The target was a sulfatase N-terminal domain-containing protein from Halobacteria, or possibly one domain of it. The site was largely made of loops and short strands, offering a cluster of leucines, exposed backbone and a few aromatic side chains to an 88-residue minibinder. None of these binders was made or tested; all structures and binding effects were computed.

Target sequence: MLILDDMRVDIMHEVANEYDFVTGIDTFRSLGSKSPDWMERNFDNDHPKETARTAYVTGNPFSRMFDGSEFRVFDEVWRYAWDEDRNTIPARALTDRAVRTWRQRGKGMDRMVVHYMQPHDPFVPDPELGTYGSVDSFGREGFGNLWSLTGYTVPRERVWQAYRDNLRYVLDDVTLLLENIDAERVVITADHGHAAGELGLWGHPSDLLLPCVREVPWVETDAVDTETHEPSLEQPDDIAATDADEAVVRERLRDLGYAE

Starting binder: EITKEEVKQVAQIHKDYLDQGKYLLMQMAQSVIQIMKAASQFYEVDEKDLEEIKKFLKKGEELSEDEKKALIEFMKRFLSKALEKLSQ

Backbone model:
């Protein structure tokens, strides 16, 4: 399963014809309106047999709220591959870890979940929009992100273009992943969507009922390993060094729109 | 299509933003217009209310402090009424 953070149904339809593996798009209702809600509903649903056979490869720092010992592989890639200049994790870091993990799987592992941070802001192809720091003219309360200032300091169409380009950025890496693993069934979906001005709402507040947040795209495909990519990113031996500063982790979560 | 419960939830969120002072005035007014149009699918919204808020938007930054205050109170009254009507 490939989770593309913050991906709406309509933005996936806008780029679908650019990607051969997108042959149809179903609409599903998400378990939550933001990543913590989605994670709680999926990992606390008491499926220990499936979890024990699952690799979780994640770029989302909110994974620190969960005990990963139940997974066959629990790889918090954000701890060692975070891009400090872009204030997010690059898609290639997740792709490299996913390819290596899947190729090296034993008989005890038959499922993998890869959690990419894109298309969620910051928008990797459009760094000039910045992150929360470029919107200093408005308080960091309320929505606390670029989307909440859309139409005031940045035109909605410009932000939507950046959101779309960020989806293309991650789908290019998904293409690479699908060319470098053997899987009979791959699901590409999101944890939740994003309000982009519907009824004056921006972001993904908890418990929001609106379809633009609660409906996610669902794409099914397969993958054949063509052995065309050699992953270079390895998990460091000393992961404790990435945990040394709780304030840094809390700042990353806040910048991603988690209410801390 | 948008549901009654979805409109009610959105109205409550905007009411809370108004009560907390967490808004940009003209953007809030545009949001309230969207809520008025959505709410009109579920109960009879007074057409004079839509005309009134559009007059405020037309003046924009030329609003006096008294007019800004009147706009804020108008939006609070509308959202409170909408929450009541959408709960029936």
């Amino acid at each position: 399963m490939l989770i593309l953070d913050d991906m709406r149904v309509d933005i996936m339809h806008e780029v679908a014809n650019e990607y051969d593996f997108v042959t149809g798009i179903d609409t599903f209702r998400s378990l939550g309106s933001k990543s913590p809600d989605w994670m709680e509903r999926n990992f606390d649903n008491d499926h220990p047999k499936e979890t024990a056979r699952t690799a979780y490869v994640t770029g989302n720092p909110f994974s620190r709220m969960f005990d990963g010992s139940e997974f066959r592989v629990f790889d918090e890639v954000w701890r060692y591959a975070w891009d400090e200049d872009r204030n997010t994790i690059p898609a290639r870091a997740l792709t490299d870890r996913a390819v290596r993990t899947w190729r090296q799987r034993g008989k005890g592992m038959d499922r993998m979940v890869v959690h990419y941070m894109q298309p969620h802001d910051p928008f990797v192809p459009d760094p000039e929009l910045g992150t929360y720091g470029s919107v200093d003219s408005f308080g960091r309360e309320g929505f606390g992100n670029l989307w909440s200032l859309t139409g005031y300091t940045v035109p909605r169409e410009r932000v939507w273009q950046a959101y779309r380009d960020n989806l293309r950025y991650v789908l290019d890496d998904v293409t690479l992943l699908l060319e470098n693993i053997d899987a009979e069934r791959v699901v590409i979906t999101a944890d939740h969507g994003h309000a982009a001005g519907e009824l004056g709402l921006w972001g993904h507040p908890s418990d929001l009922l609106l379809p633009c947040v609660r409906e996610v795209p669902w794409v099914e495909t397969d993958a054949v390993d063509t052995e065309t990519h050699e992953p270079s990113l390895e998990q460091p031996d000393d992961i404790a060094a990435t945990d040394a500063d709780e304030a840094v982790v809390r700042e990353r979560l806040r910048d991603l729109g988690y209410a801390e | 299509e948008i549901t009654k419960e979805e409109v009610k939830q959105v109205a409550q969120i905007h009411k809370d933003y108004l009560d907390q002072g967490k808004y940009l005035l003209m953007q809030m007014a545009q949001s309230v217009i969207q809520i008025m149009k959505a709410a009109s699918q579920f109960y009879e919204v007074d057409e004079k209310d839509l005309e009134e808020i559009k007059k405020f938007l037309k003046k924009g930054e030329e609003l006096s402090e008294d007019e800004k205050k009147a706009l804020i109170e108008f939006m609070k009254r509308f959202l409170s009424k909408a929450l009541e009507k959408l709960s029936q």

At the start, the binder's first helix lay against target Leu199, Leu201 and Leu208 to Leu210, while binder Leu24 reached target Phe138 and Tyr152. Each candidate introduced substitutions into the working design, the best binder so far, and was compared with it.

## Candidate 1

Once Gln34 to Met was made, the binder was predicted to grip the target about as tightly as before. In the second helix, glutamine had touched target Leu199 and hydrogen-bonded to its backbone. Methionine kept only the packing, while binder Gln27 gained contact with target Tyr152, perhaps offsetting the loss. Gln34 stayed.

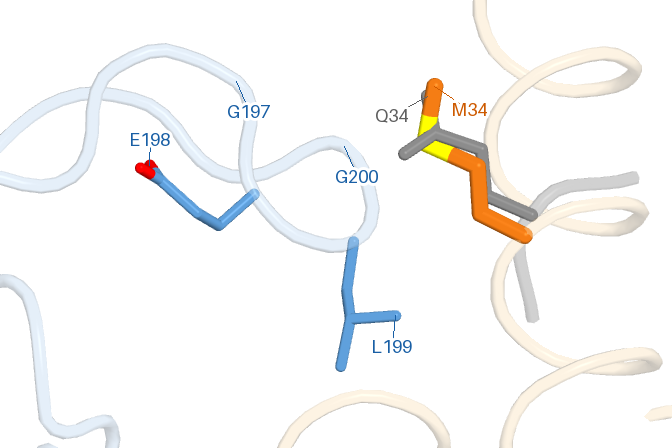
Gln34 to Met is shown beside target Leu199 and Gly200, with the old side chain gray, the new one orange and target residues blue. The close-ups each come from a single predicted structure, whose polar contacts are dashed; the text counts only contacts that most of the models share.

## Candidate 2

The variant with Val10 to Ile and Leu24 to Trp was expected to bind worse. Val10 had nestled among target Leu199, Leu201 and Leu210, and Leu24 against target Phe138 and Tyr152. Either larger side chain may have crowded its neighbours, but no reliable binding geometry emerged to show this. Both were dropped.

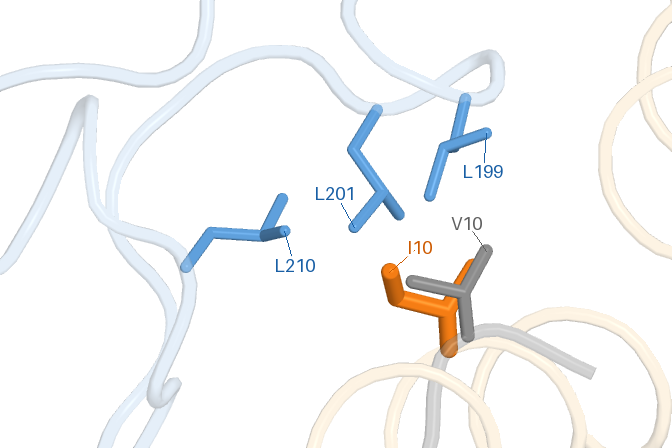
Val10 to Ile is shown among target Leu199, Leu201 and Leu210.

## Candidate 3

With Glu6 to Met, the modelled binder held the target more firmly. This first-helix glutamate had rested on target Leu209 and Leu210, and methionine also reached Pro211. A flexible, nonpolar chain probably suited that greasy patch better than a charged one. Among other adjustments, binder Ser31 gained a hydrogen bond to the backbone of target Gly200, while binder Gln34 lost its bond to target Leu199. This became the working design.

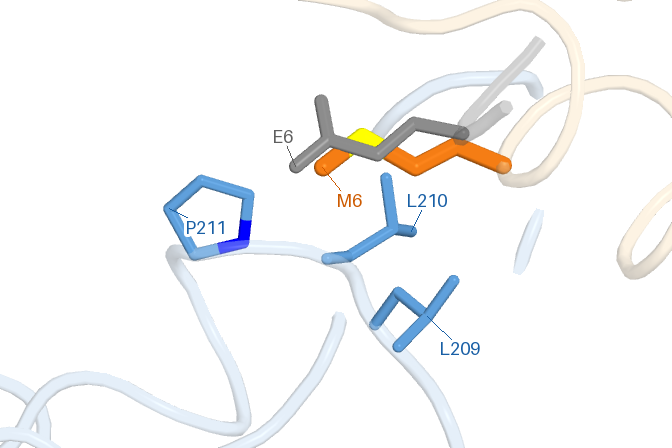
Glu6 to Met is shown against target Leu209, Leu210 and Pro211.

## Candidate 4

After Tyr23 to Phe, the predicted grip was about the same. The binder's loop tyrosine had only grazed target Phe143, and phenylalanine just brushed target Arg140, so the hydroxyl apparently mattered little. Tyr23 was retained.

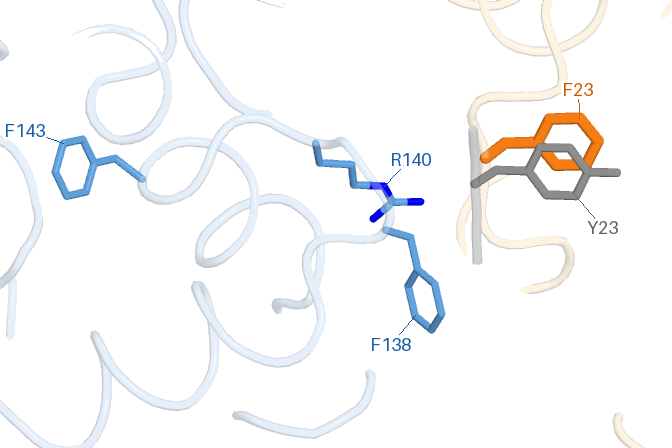
Tyr23 to Phe is shown near target Phe138, Arg140 and Phe143.

## Candidate 5

The Gln9 to Leu variant was predicted to bind far worse. From the first helix, glutamine had hydrogen-bonded to the backbone of target Asp207 and Leu209 while lying against Leu208 and Leu209. A leucine side chain cannot form such bonds, which may explain why the binder could no longer be placed with confidence. It was rejected.

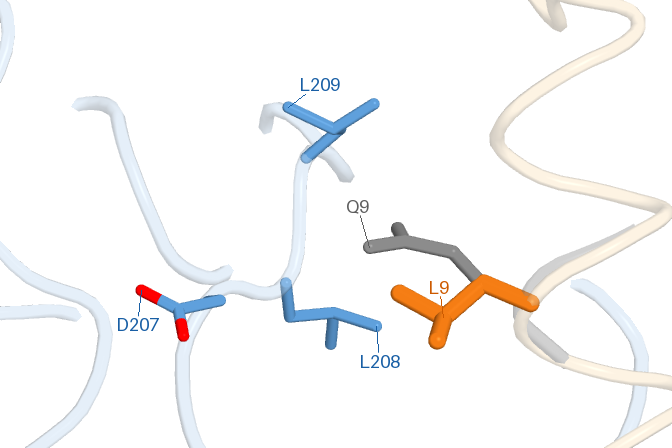
Gln9 to Leu is overlaid on the earlier design's pose beside target Asp207, Leu208 and Leu209.

## Candidate 6

With Gln9 to Leu and Glu61 to Gln, the computed hold was far weaker. Binder Glu61, in a loop, had only skimmed target Tyr152. Neutralizing it evidently did not make up for removing Gln9's hydrogen bonds, and the placement was again uncertain. Neither substitution was kept.

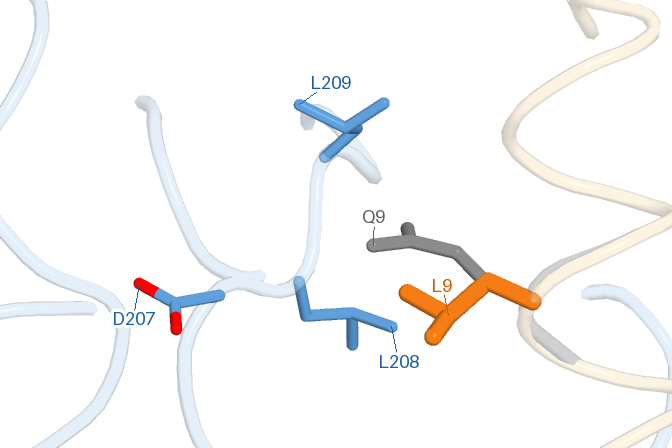
Gln9 to Leu is superimposed on the earlier design's pose near target Asp207, Leu208 and Leu209.

## Candidate 7

Once Leu24 to Pro and Ser31 to Asn were made, the binder was predicted to grip more tightly. It shifted on the target, with loop position 24 trading target Phe138 for Tyr152. In the second helix, Asn31 preserved serine's hydrogen bond to the backbone of target Gly200. Binder Gln34 regained its bond to target Leu199, though binder His14 lost one to target Gly200. Proline may have stiffened the loop, but neither substitution was tried alone. Both entered the working design.

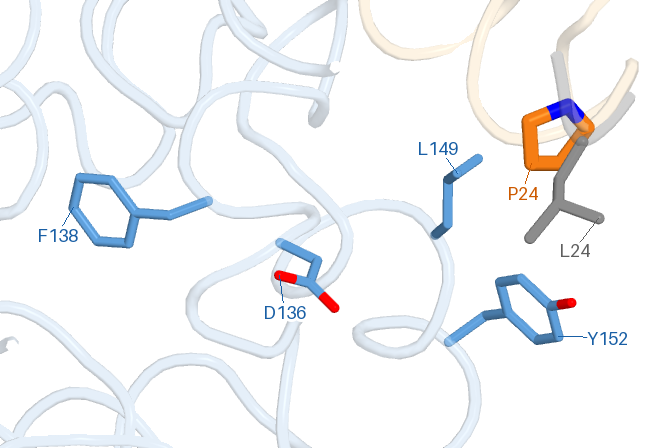
Leu24 to Pro is shown with target Phe138, Leu149 and Tyr152.

## Candidate 8

The variant with Ile35 to Phe and Phe56 to Tyr was expected to bind far better. In the second helix, isoleucine had scarcely reached target Leu199, whereas phenylalanine packed against it. Binder Val7 also met that leucine and binder His14 bonded to its backbone, although some packing elsewhere was lost. Position 56, in the third helix, had no lasting target contact before or after. Fuller burial of target Leu199 was a plausible explanation, but the gain belonged to the pair, and both were carried forward.

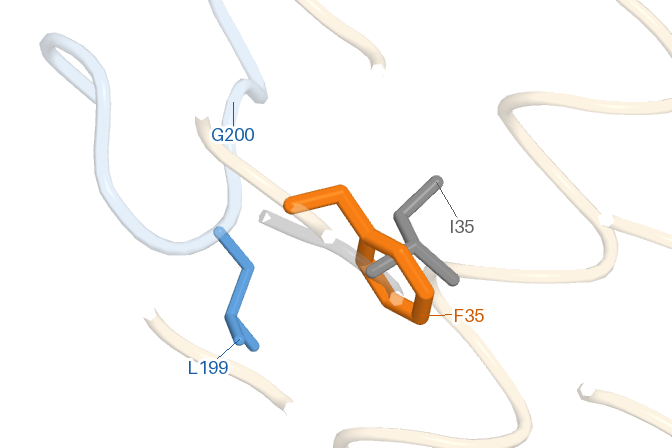
Ile35 to Phe is shown beside target Leu199 and Gly200.

## Candidate 9

With Gln27 to Lys and Gln34 to Ala, the modelled binder held the target about as firmly. In the second helix, Gln27 had bonded to the backbone of target Thr150 and Tyr152; lysine kept the first bond and still leaned on the tyrosine. Binder Gln34 was by now marginal to the interface, so shortening it probably cost little. The working design stood.

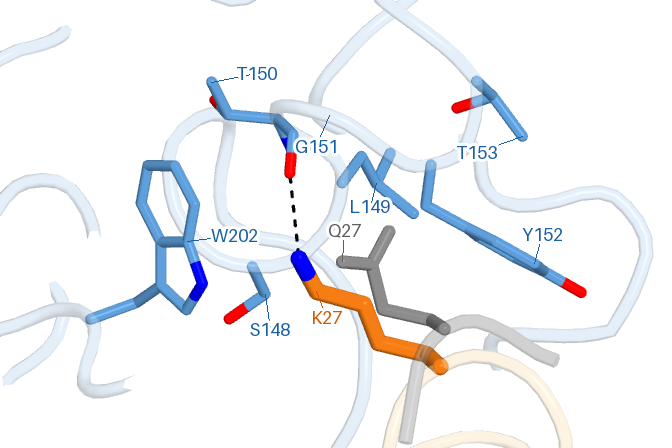
Gln27 to Lys is shown near target Thr150, Tyr152 and Trp202.

## Candidate 10

Once Val7 to Ala and Gln9 to Met were made, the predicted grip loosened. Alanine hardly reached target Leu199, where valine had packed. Methionine still touched target Leu208 but lost glutamine's backbone bonds to Asp207 and Leu209. Other first-helix contacts also disappeared, suggesting a less well seated helix. The pair was discarded.

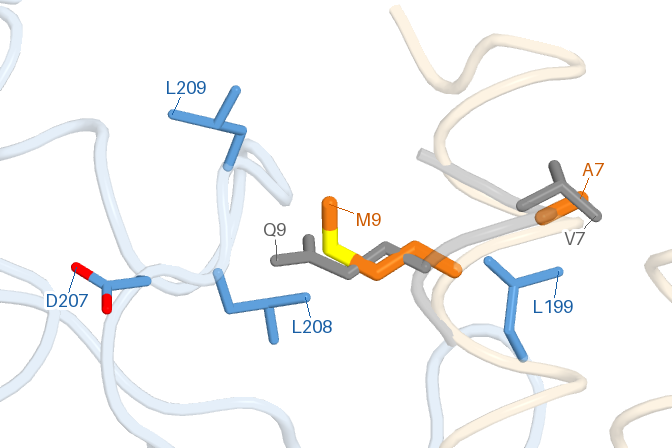
Gln9 to Met and Val7 to Ala are shown with target Leu199, Asp207, Leu208 and Leu209.

## Candidate 11

The Glu5 to Tyr variant was expected to bind about equally. Both side chains rested on target Leu209 from the first helix, so the ring seemingly added little. Binder Ile13 picked up target Pro205 as binder Val10 let go of target Leu210. Glu5 remained.

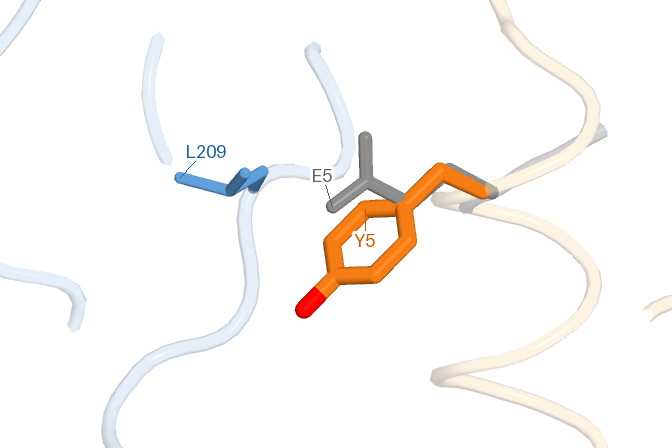
Glu5 to Tyr is shown against target Leu209.

## Candidate 12

With Met6 to Phe and Asn31 to Phe, the binder was predicted to hold on far less firmly. Methionine had fitted against target Leu209, Leu210 and Pro211, and asparagine had by now formed a hydrogen bond to target Trp202. A rigid ring at position 6, the loss of that bond, or both could have been responsible; no dependable pose was found. Neither was adopted.

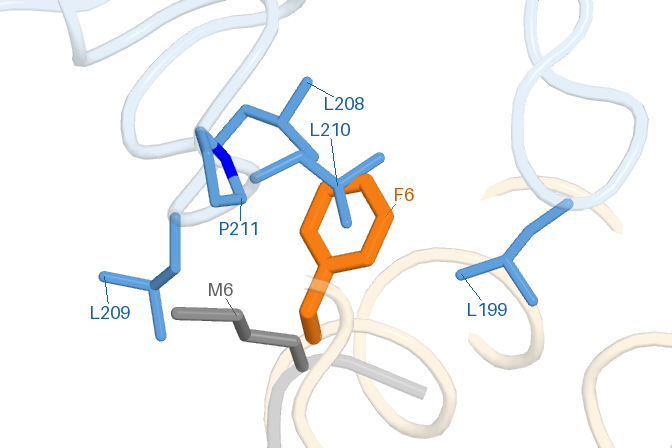
Met6 to Phe is overlaid on the earlier design's pose near target Leu209, Leu210 and Pro211.

## Candidate 13

After Glu1 to Val and Met26 to Ile, the computed grip was about as tight as before. The binder's first residue only brushed target Pro211 in either form. In the second helix, isoleucine took over methionine's contact with target Tyr152, apparently an even exchange of nonpolar groups. The working design was unchanged.

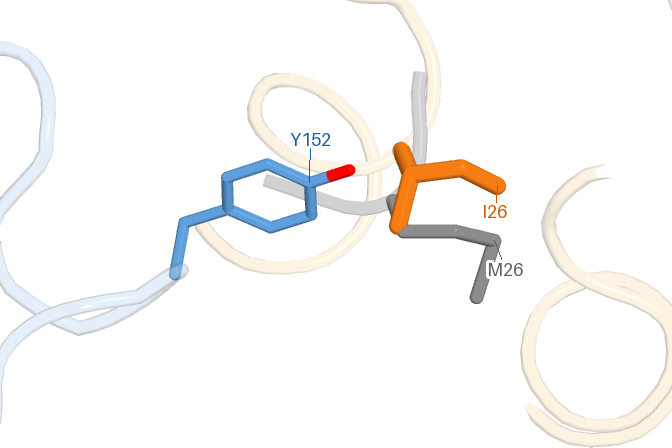
Met26 to Ile is shown beside target Tyr152.

## Candidate 14

The variant with Met6 to Phe and Tyr17 to Leu was predicted to bind far worse. Tyr17, in the first helix, had made only glancing contact with target Leu201 and Pro205. Suspicion therefore fell on replacing the methionine that lay along target Leu209 to Pro211, though the variant had no trustworthy pose and the effects were not separated. Both were dropped.

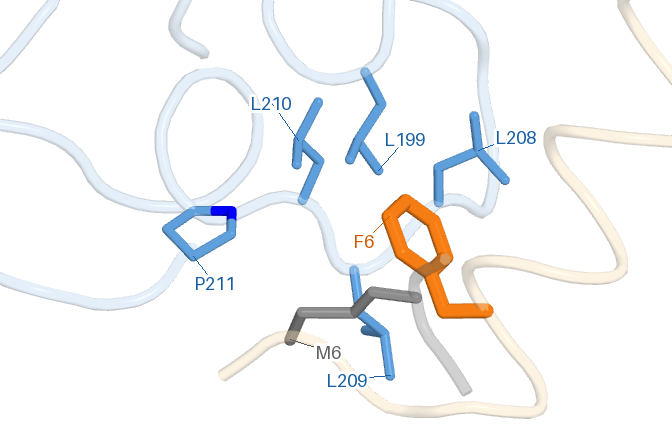
Met6 to Phe is shown with target Leu199 and Leu208 to Pro211.

## Candidate 15

With Met6 to Trp and Tyr23 to Trp, the modelled hold was far weaker. Trp6 kept target Leu209 and Pro211 but lost Leu210, while Trp23 added target Phe143 to tyrosine's contact with Ser148. The binder shifted, and its Glu5 and Gln9 stopped packing against target Leu209. Bulk at position 6 may have pried the first helix away. The pair was rejected.

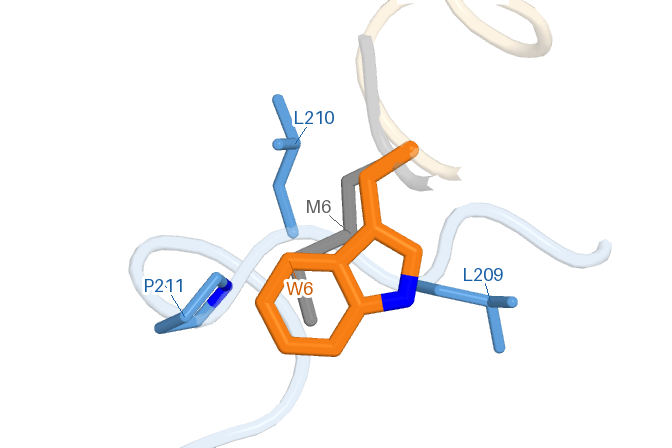
Met6 to Trp is shown near target Leu209, Leu210 and Pro211.

## Candidate 16

Once Gln9 to Leu and Ala39 to Met were made, the binder was expected to grip more loosely. Leucine touched target Leu208 but lacked glutamine's backbone bonds, and binder Glu5, Val7 and Val10 all lost leucine contacts. In the second helix, Ala39 had grazed target Leu199, whereas methionine found no consistent partner. The missing bonds were again the likely cause, and neither substitution was kept.

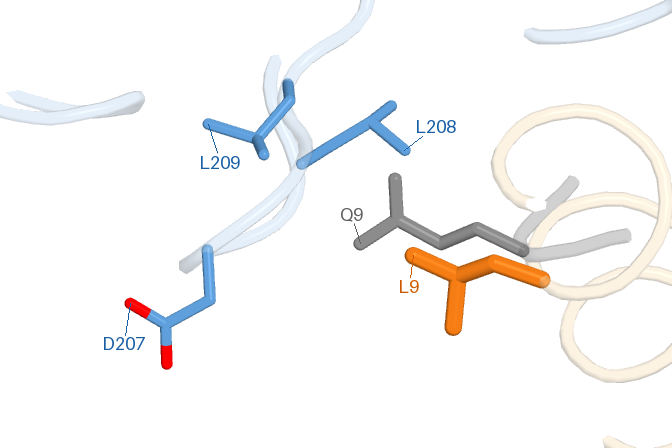
Gln9 to Leu is shown beside target Asp207, Leu208 and Leu209.

## Candidate 17

The variant with Asn31 to Tyr and Ala39 to Ile was predicted to bind about equally. Tyrosine exchanged asparagine's hydrogen bond to target Trp202 for one to the backbone of Ser148, and lay against target Gly151 and Trp202. Position 39 remained at the fringe of target Leu199. Losses elsewhere, including binder Val7's contact with that leucine, may have cancelled any gain. The working design stood.

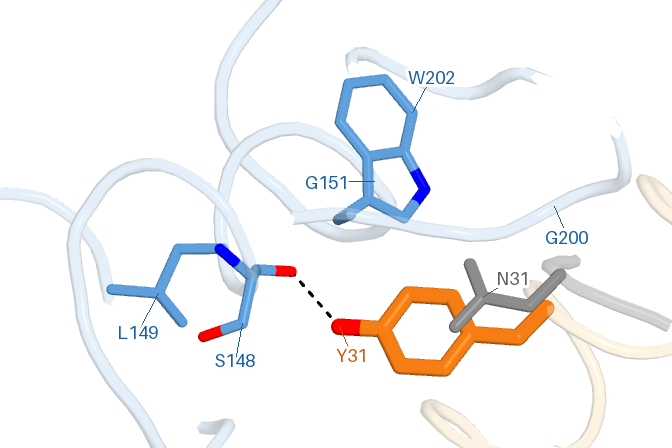
Asn31 to Tyr is shown among target Ser148, Gly151 and Trp202.

## The resulting design

Candidate 8 was the best overall, predicted to bind far better than the start and with a confidently modelled interface. It carried Glu6 to Met, Leu24 to Pro, Ser31 to Asn, Ile35 to Phe and Phe56 to Tyr.

Final binder: EITKEMVKQVAQIHKDYLDQGKYPLMQMAQNVIQFMKAASQFYEVDEKDLEEIKKYLKKGEELSEDEKKALIEFMKRFLSKALEKLSQ

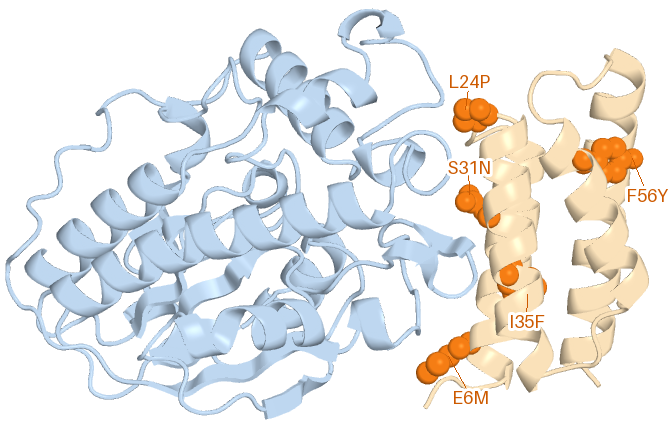
The whole final complex is shown with the target pale blue, the binder pale orange and side chains that differ from the start as orange spheres.

The predictions favored nonpolar cover for the target's leucines, combined with hydrogen bonds to the nearby backbone. On the binder, that meant flexible methionine at 6 against target Leu209 to Pro211, glutamine at 9 bonding to target Asp207 and Leu209, and Val7, Val10, His14 and Phe35 around target Leu199. Proline at 24 and asparagine at 31 were favored as a pair, and binder positions 26 and 27 tolerated alternatives that kept contact with target Tyr152.

The predictions argued against a nonpolar replacement for binder Gln9, however greasy its surroundings looked. They also disfavored every candidate with an aromatic ring at binder position 6, although each of those carried a second substitution.